Bacterial Bkd operon transcriptional regulator presents a nanobody with a mixed surface. One part is a strand, Arg137 to Ser141, whose backbone can pair with a binder loop. Beside it lie helices carrying Tyr122, Leu126 and Tyr131, which offer greasy and aromatic contact. Around these sit basic residues (Arg87, Arg127, Lys132, Arg137, Arg140) and a few acids (Glu78, Glu123, Glu124). A binder has to satisfy the strand, cover the aromatic patch and place its charges correctly, all at once. The structures and the verdicts below are computed, resting on how a structure prediction model judged each variant's interface; nothing was measured.

Target sequence: MAQSPKLDDTDRRILRELRRDGRLSNARLAEQVGLSATPCWNRVRALEESGVIEGYAALLNQKALGLPDTVLIEVTLERHDDDMLYRFGKALAELPEVMEAYLLTGEYDYLIKVAVAGTQGYEEFLRHKLYKLPGLRHSRSTFVLRTLKRETSVEP

Starting nanobody sequence: QVQLVESGGGLVQPGGSLRLSCAASGIIFSEYDAGWYRQAPGKQRELVARSIRGYPPDYADSVKGRFTISRDNDKSTVYLQMNSLKPEDTAVYYCNIMKFDRLSGTMDASWGQGTQVTVSS

Predicted starting complex, target first:
């Protein structure tokens, strides 16, 4: 596997600014990191081309979209062979209510984060989506009372 | 301990009928949802029918009108009546029960060992 390019301090400052505001113009970004426009543009293009910047996306307000509630669901399967884990994980990833899905070490096989419209939406998701999936042995749901911190990208 | 014993599988000609039974023990059966899944060779296990407390039965599109799920709480048994059987219904059929506990937010499920259904001329 080829190694990623080494990042210098200027690259890291660019990444920090874009992490905070991905819609900065090149001129504003350059000003913020102490570069002229052309070197800044070249560095951003290089970070994008190399895959250090994977992309840009809007952060959506769940409440405004009618899905104010977040539920964390731990799931255990009845069998743990590689085929079942792969296929169940794929099925979870295809559910539109699922915002995040993780295959885990430990007692549970998966943790998923789901956006729903109240307790009724939660019950509908369980009944029509999650519990229809083959191979479930156990699940446990926990409603999120409040999101205290949400970061979409690591600190560069 | 929860035990599920499936029966009623076998070899049948196309157009024929079979009735699968799944007897549950070690539980208060009336508190559980129950269902049938199937797995054909080389394919993923798929839902066939579910008996959900307080709701109409839920069926896979491929079996609607041909299969009927029912239950007898006094005998702790769920049934699958399979009519107008086709070769594509050939599979191992698995019984499943599920109980969701609203107080703890947990669901526990159990699966049977499976019973073979083969439809061929």
């Amino acid at each position: 596997m080829a190694q990623s390019p080494k990042l210098d301090d200027t690259d890291r400052r660019i990444l920090r600014e874009l992490r905070r505001d991905g819609r900065l113009s090149n001129a504003r970004l350059a000003e913020q990191v102490g570069l002229s426009a052309t070197p800044c543009w070249n560095r951003v293009r290089a970070l994008e081309e190399s895959g250090v910047i994977e992309g840009y996306a809007a952060l959506l307000n769940q409440k405004a979209l009618g899905l104010p509630d977040t539920v964390l669901i731990e799931v255990t399967l009845e069998r743990h062979d590689d085929d079942m884990l792969y296929r169940f994980g794929k099925a979870l990833a295809e559910l539109p209510e699922v915002m995040e899905a993780y295959l885990l070490t430990g007692e549970y096989d998966y943790l998923i984060k789901v956006a729903v419209a109240g307790t009724q939406g939660y019950e509908e998701f369980l009944r029509h989506k999650l519990y229809k999936l083959p191979g479930l042995r156990h699940s446990r749901s926990t409603f999120v009372l409040r999101t205290l911190k949400r970061e979409t990208s690591v600190e560069p | 301990q929860v035990q599920l014993v499936e029966s009623g599988g076998g070899l049948v000609q196309p157009g024929g009928s079979l009735r699968l039974s799944c007897a549950a023990s070690g539980i208060i059966f009336s508190e559980y949802d129950a269902g049938w899944y199937r797995q054909a060779p080389g394919k993923q296990r798929e839902l066939v029918a579910r008996s959900i407390r307080g709701y109409p039965p839920d069926y896979a599109d491929s079996v609607k009108g041909r299969f009927t799920i029912s239950r007898d709480n006094d005998k702790s048994t769920v049934y699958l009546q399979m009519n107008s059987l086709k070769p594509e219904d050939t599979a191992v059929y698995y019984c499943n029960i599920m109980k969701f506990d609203r107080l703890s937010g947990t669901m526990d499920a159990s699966w049977g060992q499976g019973t073979q259904v083969t439809v061929s001329s």

Residues are numbered sequentially along each chain as shown, not by an antibody scheme. In the starting design, the nanobody's third binding loop (CDR3, roughly residues 98 to 109) ran along the target strand, with backbone hydrogen bonds from Gly105, Met107 and Ala109 to the target's Ser141, Ser139 and Arg137. Phe100 and Met98 covered the helical patch. In CDR2, Asp58 formed a salt bridge with the target's Lys132. Framework residues Tyr37, Arg45 and Trp111 held the edge around the target's Glu78 and Pro134.

The first mutant carried Thr106→Gly, in CDR3. The way I see it, this was a large predicted loss for binding. Thr106 had packed on the target's His138 and Arg140. The model gave no trustworthy placement for the mutant, so its new contacts are unknown. Glycine has no side chain to pack there and, next to Gly105, probably left the loop too flexible.

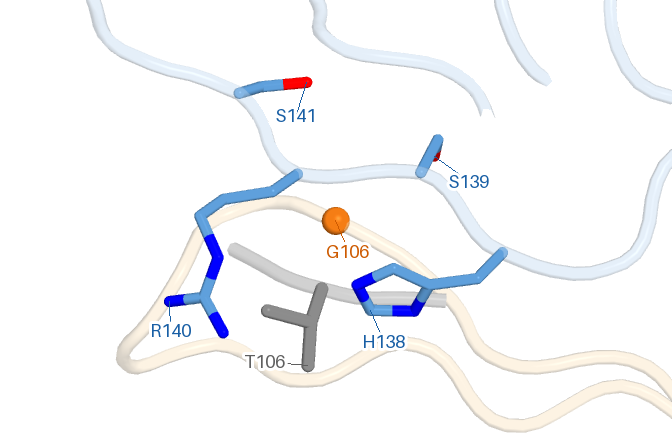
Close-up of Thr106→Gly, with the old side chain in gray, the new one in orange and the target's His138, Ser139, Arg140 and Ser141 in blue. These views use one predicted model apiece and draw its polar contacts as dashes; the description keeps to bonds found in a majority of the models.

Next, Phe100→Leu on the binder: predicted binding far down against the working design. Phe100 sat in CDR3 against the target's Tyr122, Leu126 and Tyr131. The leucine mutant had no reliable pose either. A likely reason is that leucine, though still greasy, lacks the aromatic ring that had covered two tyrosines in this version of the loop.

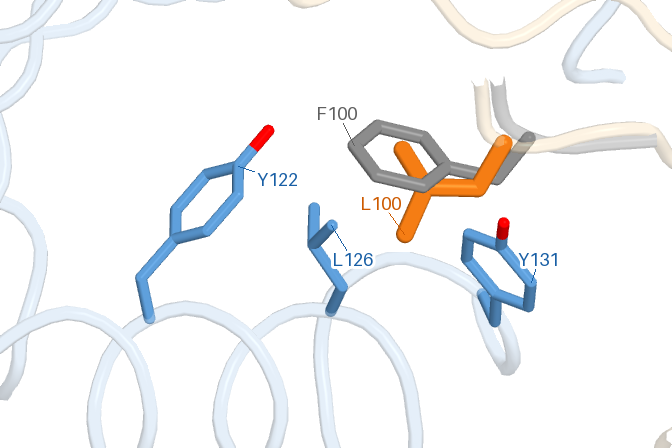
Close-up of Phe100→Leu near the target's Tyr122, Leu126 and Tyr131.

The Ile52→Val change, in CDR2, seemed to help, with better predicted binding, and it was carried forward. The contacts don't explain why. Ile52 had packed on the target's Arg127, while Val52 made only light contact with it, and the neighboring Arg50 lost its side-chain hydrogen bond to the backbone of Arg127.

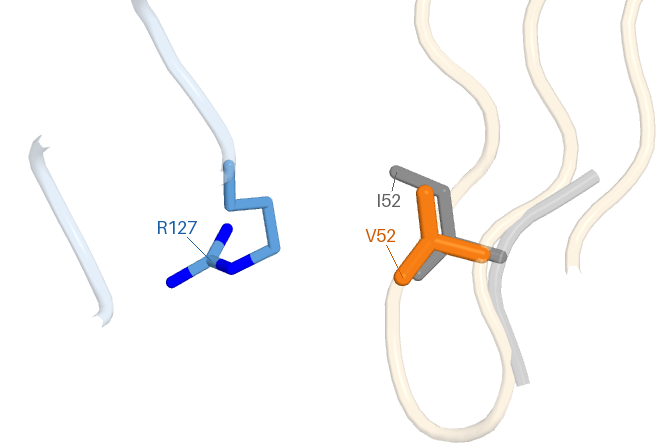
Close-up of Ile52→Val beside the target's Arg127.

It seems that Asp58→Gln/Phe100→His/Ala109→Thr, when placed in the working design, was strongly unfavorable to predicted binding. Before, Asp58 paired with the target's Lys132, Phe100 covered the aromatic patch, and Ala109 bonded through its backbone to Arg137 while packing on it. No dependable pose emerged, and the three substitutions can't be told apart. One plausible contributor is that neutral glutamine can't replace aspartate's salt bridge.

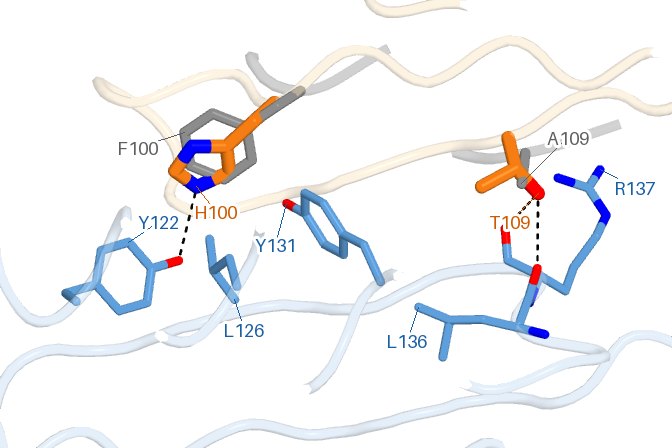
Close-up of Ala109→Thr and Phe100→His, with the target's Tyr122, Leu126, Tyr131, Leu136 and Arg137.

Introducing Phe100→Leu/Thr106→Val/Ala109→Lys, all in CDR3, gave much looser predicted binding. The residues replaced had covered the target's helical patch, packed on His138 and Arg140, and paired with Arg137. The mutant's own contacts could not be read with confidence. Lysine at 109 would put a positive charge near the target's Arg137, which may have contributed, but the trio doesn't isolate it.

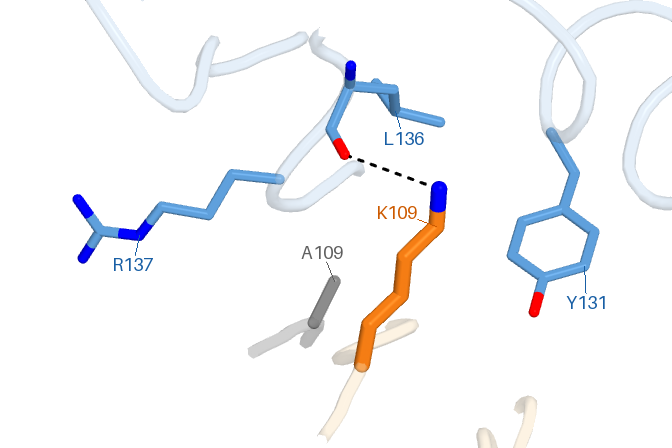
Close-up of Ala109→Lys near the target's Tyr131, Leu136 and Arg137.

Ala109→Val tested that position alone. The way I see it, this was a heavy predicted loss for binding. Ala109 sat close against the target's Arg137, joined to it by backbone hydrogen bonding. The valine mutant had no pose worth interpreting, but the likeliest problem is bulk: valine is larger and branched, at a spot where alanine lay right beside the strand.

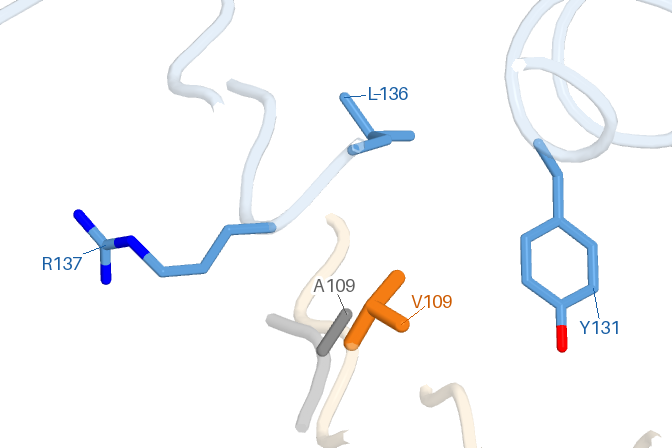
Close-up of Ala109→Val near the target's Tyr131, Leu136 and Arg137.

Arg50→Trp/Asp58→Trp/Ala109→Asp on the binder: predicted binding far down against the working design. Arg50 had only grazed the target's Arg127 and Tyr131, so it had less to lose than Asp58, with its salt bridge to Lys132, or Ala109, with its strand pairing. The new interface was not resolved reliably. Tryptophan at 58 carries no charge to answer Lys132, a possible reason, though the blame can't be divided.

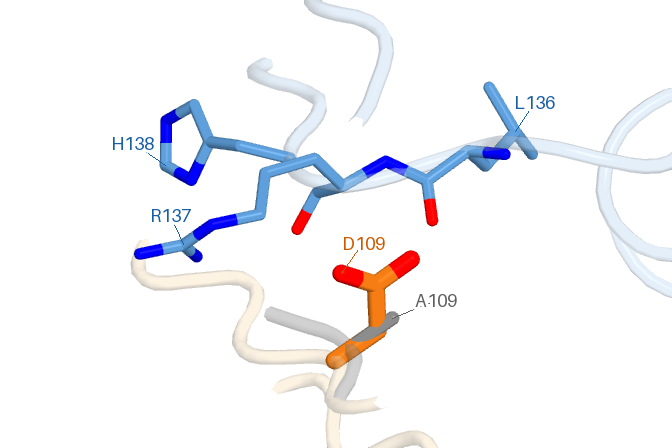
Close-up of Ala109→Asp, laid onto the earlier design's pose, with the target's Leu136, Arg137 and His138.

The Lys99→Arg/Phe100→Leu/Gly105→Phe change seemed to help, with better predicted binding, and all three substitutions were carried forward. Residue 99 had no steady target contact before or after. Leu100 touched Tyr122, Leu126 and Tyr131 only lightly, where Phe100 had packed on them. Phe105 kept its backbone bond to the target's Ser141 and added packing on Tyr122, Ser141 and Phe143, while Thr106 lost its packing on Arg140. The new aromatic contact at 105 is the natural explanation, but this mutant alone can't assign the credit.

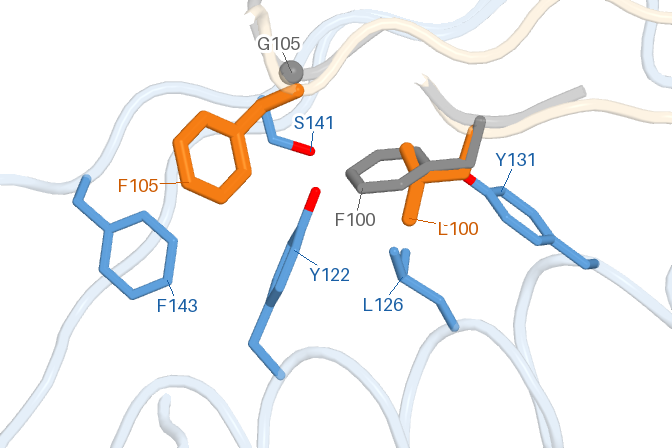
Close-up of Gly105→Phe and Phe100→Leu, with the target's Tyr122, Leu126, Tyr131, Ser141 and Phe143.

It seems that Met107→Val, when placed in the working design, was strongly unfavorable to predicted binding. Met107, in the middle of the strand-pairing stretch, had packed on the target's Tyr131, Leu136 and His138 and made backbone hydrogen bonds to His138 and Ser139. Val107 kept the Ser139 pairing and packed on Leu126 and Tyr131, but lost the bond to His138. Farther off, Tyr37 lost its hydrogen bond to the backbone of Lys132, and both Tyr37 and Trp111 came away from Pro134. Valine's branching close to the backbone may have disturbed the loop's fit.

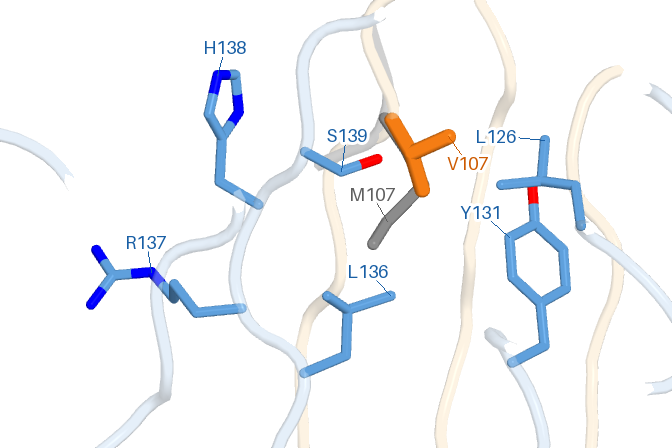
Close-up of Met107→Val, with the target's Leu126, Tyr131, Leu136, Arg137, His138 and Ser139.

Introducing Met98→Phe, at the start of CDR3, gave much looser predicted binding. Met98 had packed on the target's Tyr131 and Leu136; Phe98 kept only Tyr131. There were gains elsewhere, including a salt bridge from Asp33 to the target's Arg127, but Tyr55 lost its packing on Arg127, Met107 on His138 and Trp111 on Pro134. The rigid ring probably fitted this spot less well than methionine's flexible chain.

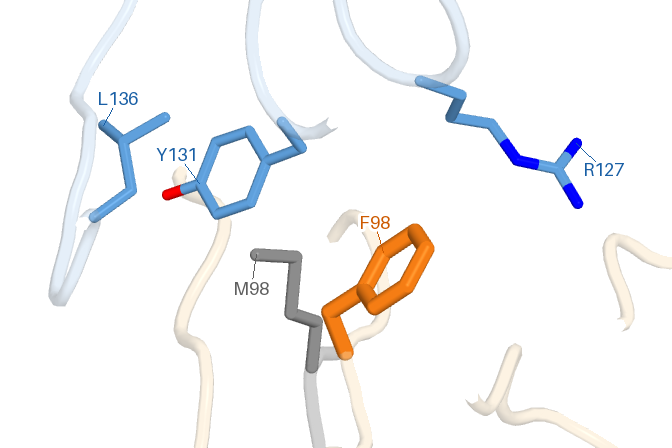
Close-up of Met98→Phe near the target's Arg127, Tyr131 and Leu136.

Phe105→Gly put the original residue back at 105 while leaving Arg99 and Leu100 in place. The way I see it, this was a large predicted loss for binding. Gly105 still paired with the backbone of the target's Ser141, and Thr106 regained its packing on Arg140, but the side-chain contacts with Tyr122, Ser141 and Phe143 were gone. That points to the aromatic ring as the part of Phe105 that mattered in this loop.

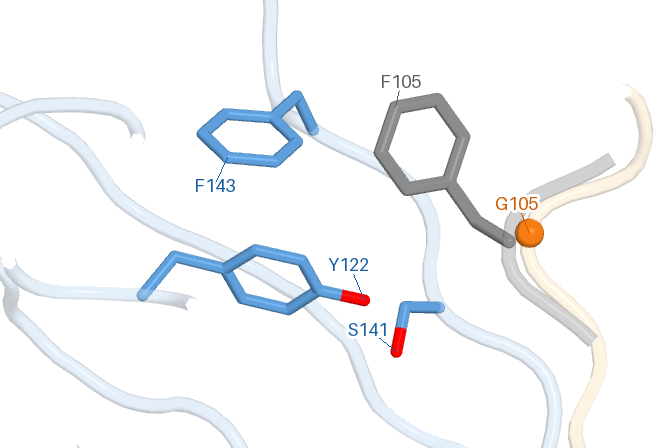
Close-up of Phe105→Gly near the target's Tyr122, Ser141 and Phe143.

Leu100→Pro on the binder: predicted binding flat against the working design, so leucine stayed. Leu100 had only brushed the target's Tyr122, Leu126 and Tyr131. Pro100 packed on Tyr131 alone, and Thr106 again reached Arg140. Exchanging one modest greasy contact for another probably left little net difference.

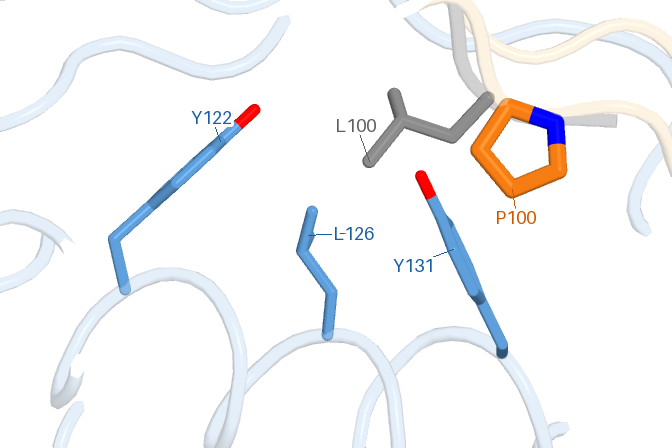
Close-up of Leu100→Pro near the target's Tyr122, Leu126 and Tyr131.

The Met107→Phe change seemed to hurt, and badly, in predicted binding. The methionine's packing on the target's Tyr131, Leu136 and His138 was well defined, as was its backbone bonding to His138 and Ser139. For phenylalanine the model offered no placement to rely on. A bulky, rigid ring may simply not fit so close to the strand.

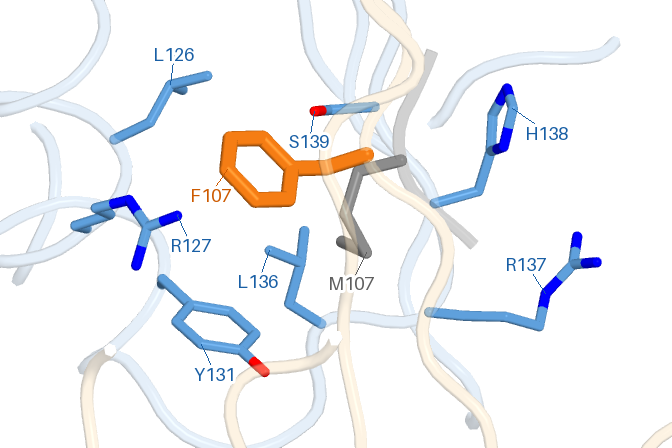
Close-up of Met107→Phe, with the target's Leu126, Arg127, Tyr131, Leu136, Arg137, His138, Ser139 and Arg140 region residues as drawn.

It seems that Thr106→Asp, when placed in the working design, was strongly unfavorable to predicted binding. Thr106 had packed on the target's His138. Asp106 looked busier, packing on Arg140 and using its side chain to hydrogen-bond the backbone of Ser141. But the neighboring Phe105 lost both its backbone bond to Ser141 and its packing there. The new polar contact probably came at the expense of the strand pairing.

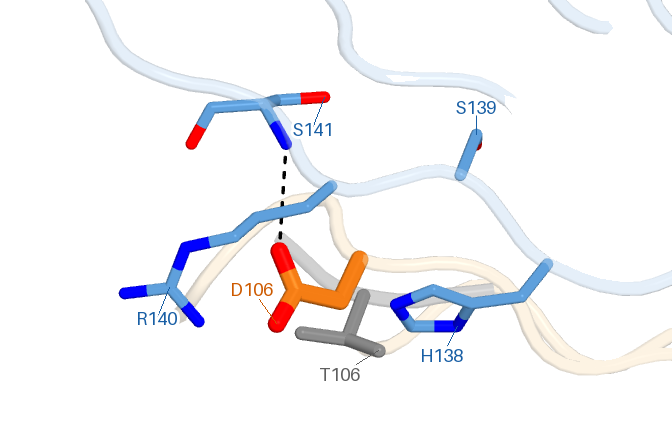
Close-up of Thr106→Asp near the target's His138, Ser139, Arg140 and Ser141.

Introducing Arg50→Ile/Tyr55→Gln/Thr106→Ile gave much looser predicted binding. Ile50 packed on the target's Tyr131 and Lys132, which Arg50 had barely reached. Gln55 exchanged Tyr55's packing on Arg127 for a hydrogen bond and packing on His128. Ile106 packed on Arg140 instead of His138, Asp33 gained a salt bridge with Arg127, and Met107 lost its packing on His138. These contacts don't account for so large a drop, and the three substitutions remain entangled.

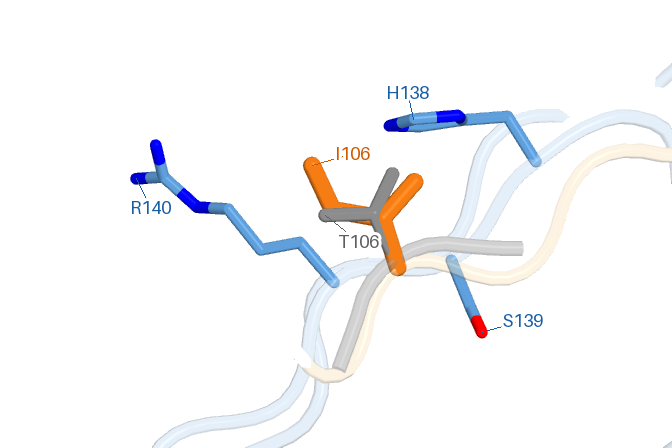
Close-up of Thr106→Ile near the target's His138, Ser139 and Arg140.

Met107→Ala, the way I see it, was a gain for predicted binding, and it was carried forward. Ala107 gave up the methionine's packing on the target's Leu136 and His138, but kept Tyr131 and the backbone bonds to His138 and Ser139, and added a backbone bond to Tyr131. Nearby, Asp33 formed a salt bridge with Arg127, and Arg50 hydrogen-bonded that residue's backbone and packed on Lys132. Tyr55 lost its packing on Arg127, and Met98 on Leu136. The smaller side chain probably let the loop's backbone settle better against the target.

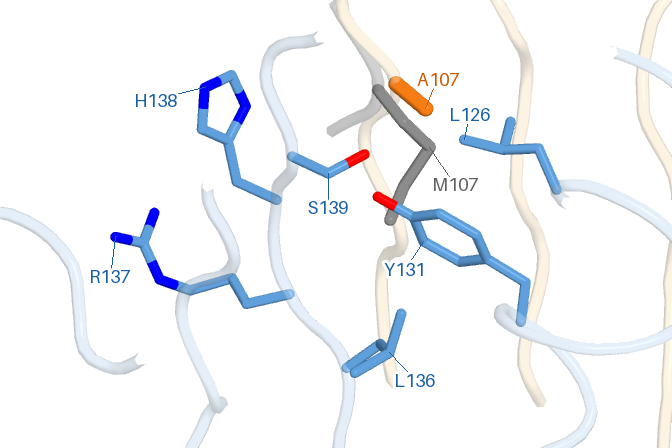
Close-up of Met107→Ala, with the target's Leu126, Tyr131, Leu136, Arg137, His138 and Ser139.

Val52→Thr/Arg102→Gln/Ala107→Glu on the binder: predicted binding far down against the working design. Val52 had packed on the target's Arg127, Arg102 had formed a salt bridge with Glu123 despite lying near the like-charged Arg127, and Ala107 had held its backbone bonds. The mutant's pose was too uncertain to read. Neutral glutamine can't keep the charge pairing with Glu123, which may be part of the cause, but no single substitution can be blamed.

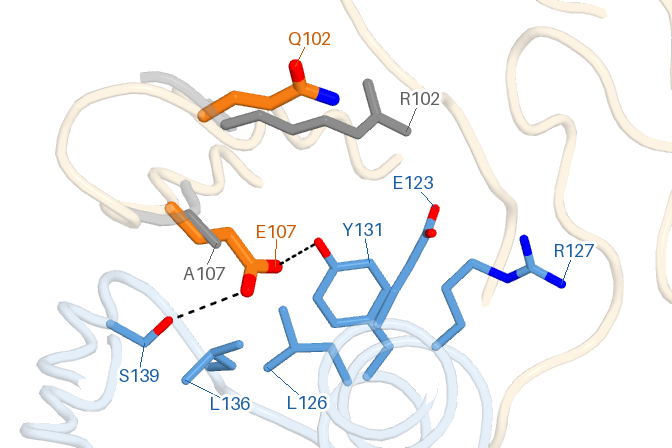
Close-up of Ala107→Glu and Arg102→Gln, with the target's Glu123, Leu126, Arg127, Tyr131, Leu136 and Ser139.

The Asp58→Glu/Leu100→Phe/Ala107→His change seemed to hurt, again by a wide margin in predicted binding. Glu58 bridged to both Arg127 and Lys132 of the target, where Asp58 had reached only Lys132. Phe100 kept Tyr122 and Leu126 but lost Glu123. His107 packed on Tyr131, Leu136 and Ser139 and kept its backbone bonds to His138 and Ser139, but not the one to Tyr131. Elsewhere, Asp33 lost its salt bridge with Arg127, and Tyr37 its hydrogen bond to the backbone of Lys132. Added bulk at 107 may be responsible, though the other two changes can't be cleared.

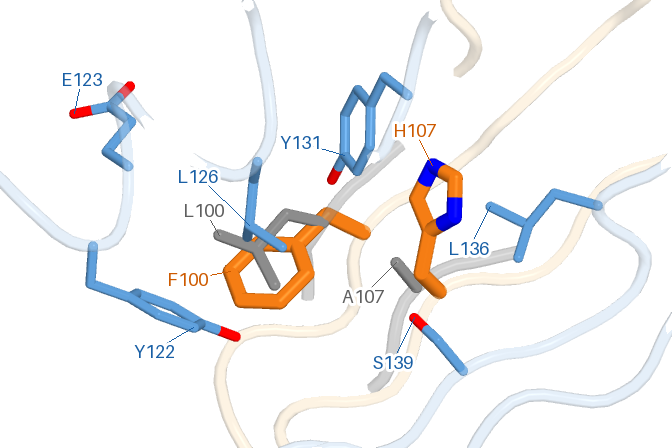
Close-up of Ala107→His and Leu100→Phe, with the target's Tyr122, Glu123, Leu126, Tyr131, Leu136 and Ser139.

The best design overall was therefore the Met107→Ala mutant, which carries Ile52→Val, Lys99→Arg, Phe100→Leu, Gly105→Phe and Met107→Ala. Its binding is predicted to be far better than the starting design's.

Final nanobody sequence: QVQLVESGGGLVQPGGSLRLSCAASGIIFSEYDAGWYRQAPGKQRELVARSVRGYPPDYADSVKGRFTISRDNDKSTVYLQMNSLKPEDTAVYYCNIMRLDRLSFTADASWGQGTQVTVSS

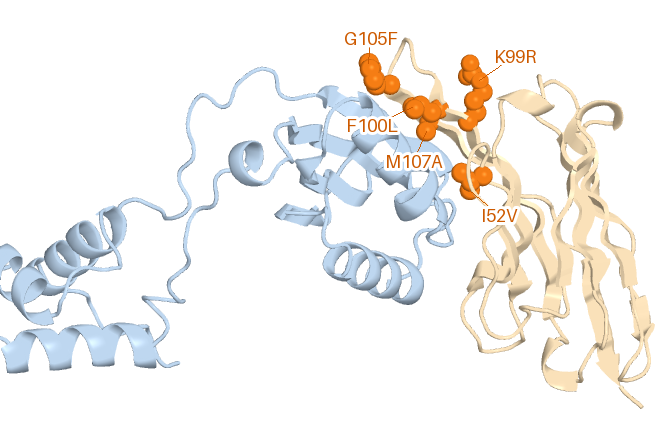
The whole final complex, with the target in pale blue, the binder in pale orange and the side chains that differ from the start shown as orange spheres.

What this target seems to want, going by the predictions, is a CDR3 that lies close along the strand from Arg137 to Ser141, with small side chains where the fit is tight. At 107 they favor alanine over methionine, and methionine over valine or phenylalanine; glutamate and histidine also failed there, but only in company. At 109 they favor keeping alanine: valine failed by itself, while threonine, lysine and aspartate failed alongside other changes. Threonine is the safest choice at 106, since glycine and aspartate each failed alone, and valine and isoleucine failed in combinations.

The aromatic patch is best met from 105, where phenylalanine reaches Tyr122 and Phe143 and reverting to glycine was costly. Position 100 depends on its surroundings: phenylalanine was far better than leucine in the starting loop, yet leucine sits in the best design, and proline did about as well once Phe105 was present. At 98, flexible methionine is favored over phenylalanine.

For charge, the predictions favor an acid at 58 facing Lys132 and an arginine at 102 facing Glu123, though changes at both were tried only in combinations, and glutamate at 58 kept the salt bridge in a mutant that still failed. Valine at 52 is modestly supported, without a clear contact to explain it. The framework contacts from Tyr37, Arg45 and Trp111, and Asp108's hydrogen bond to His138, were never varied, so keeping them is prudent rather than proven. Above all, avoid bulk at 107 and 109, and don't count a new contact as progress if it loosens the strand pairing beside it.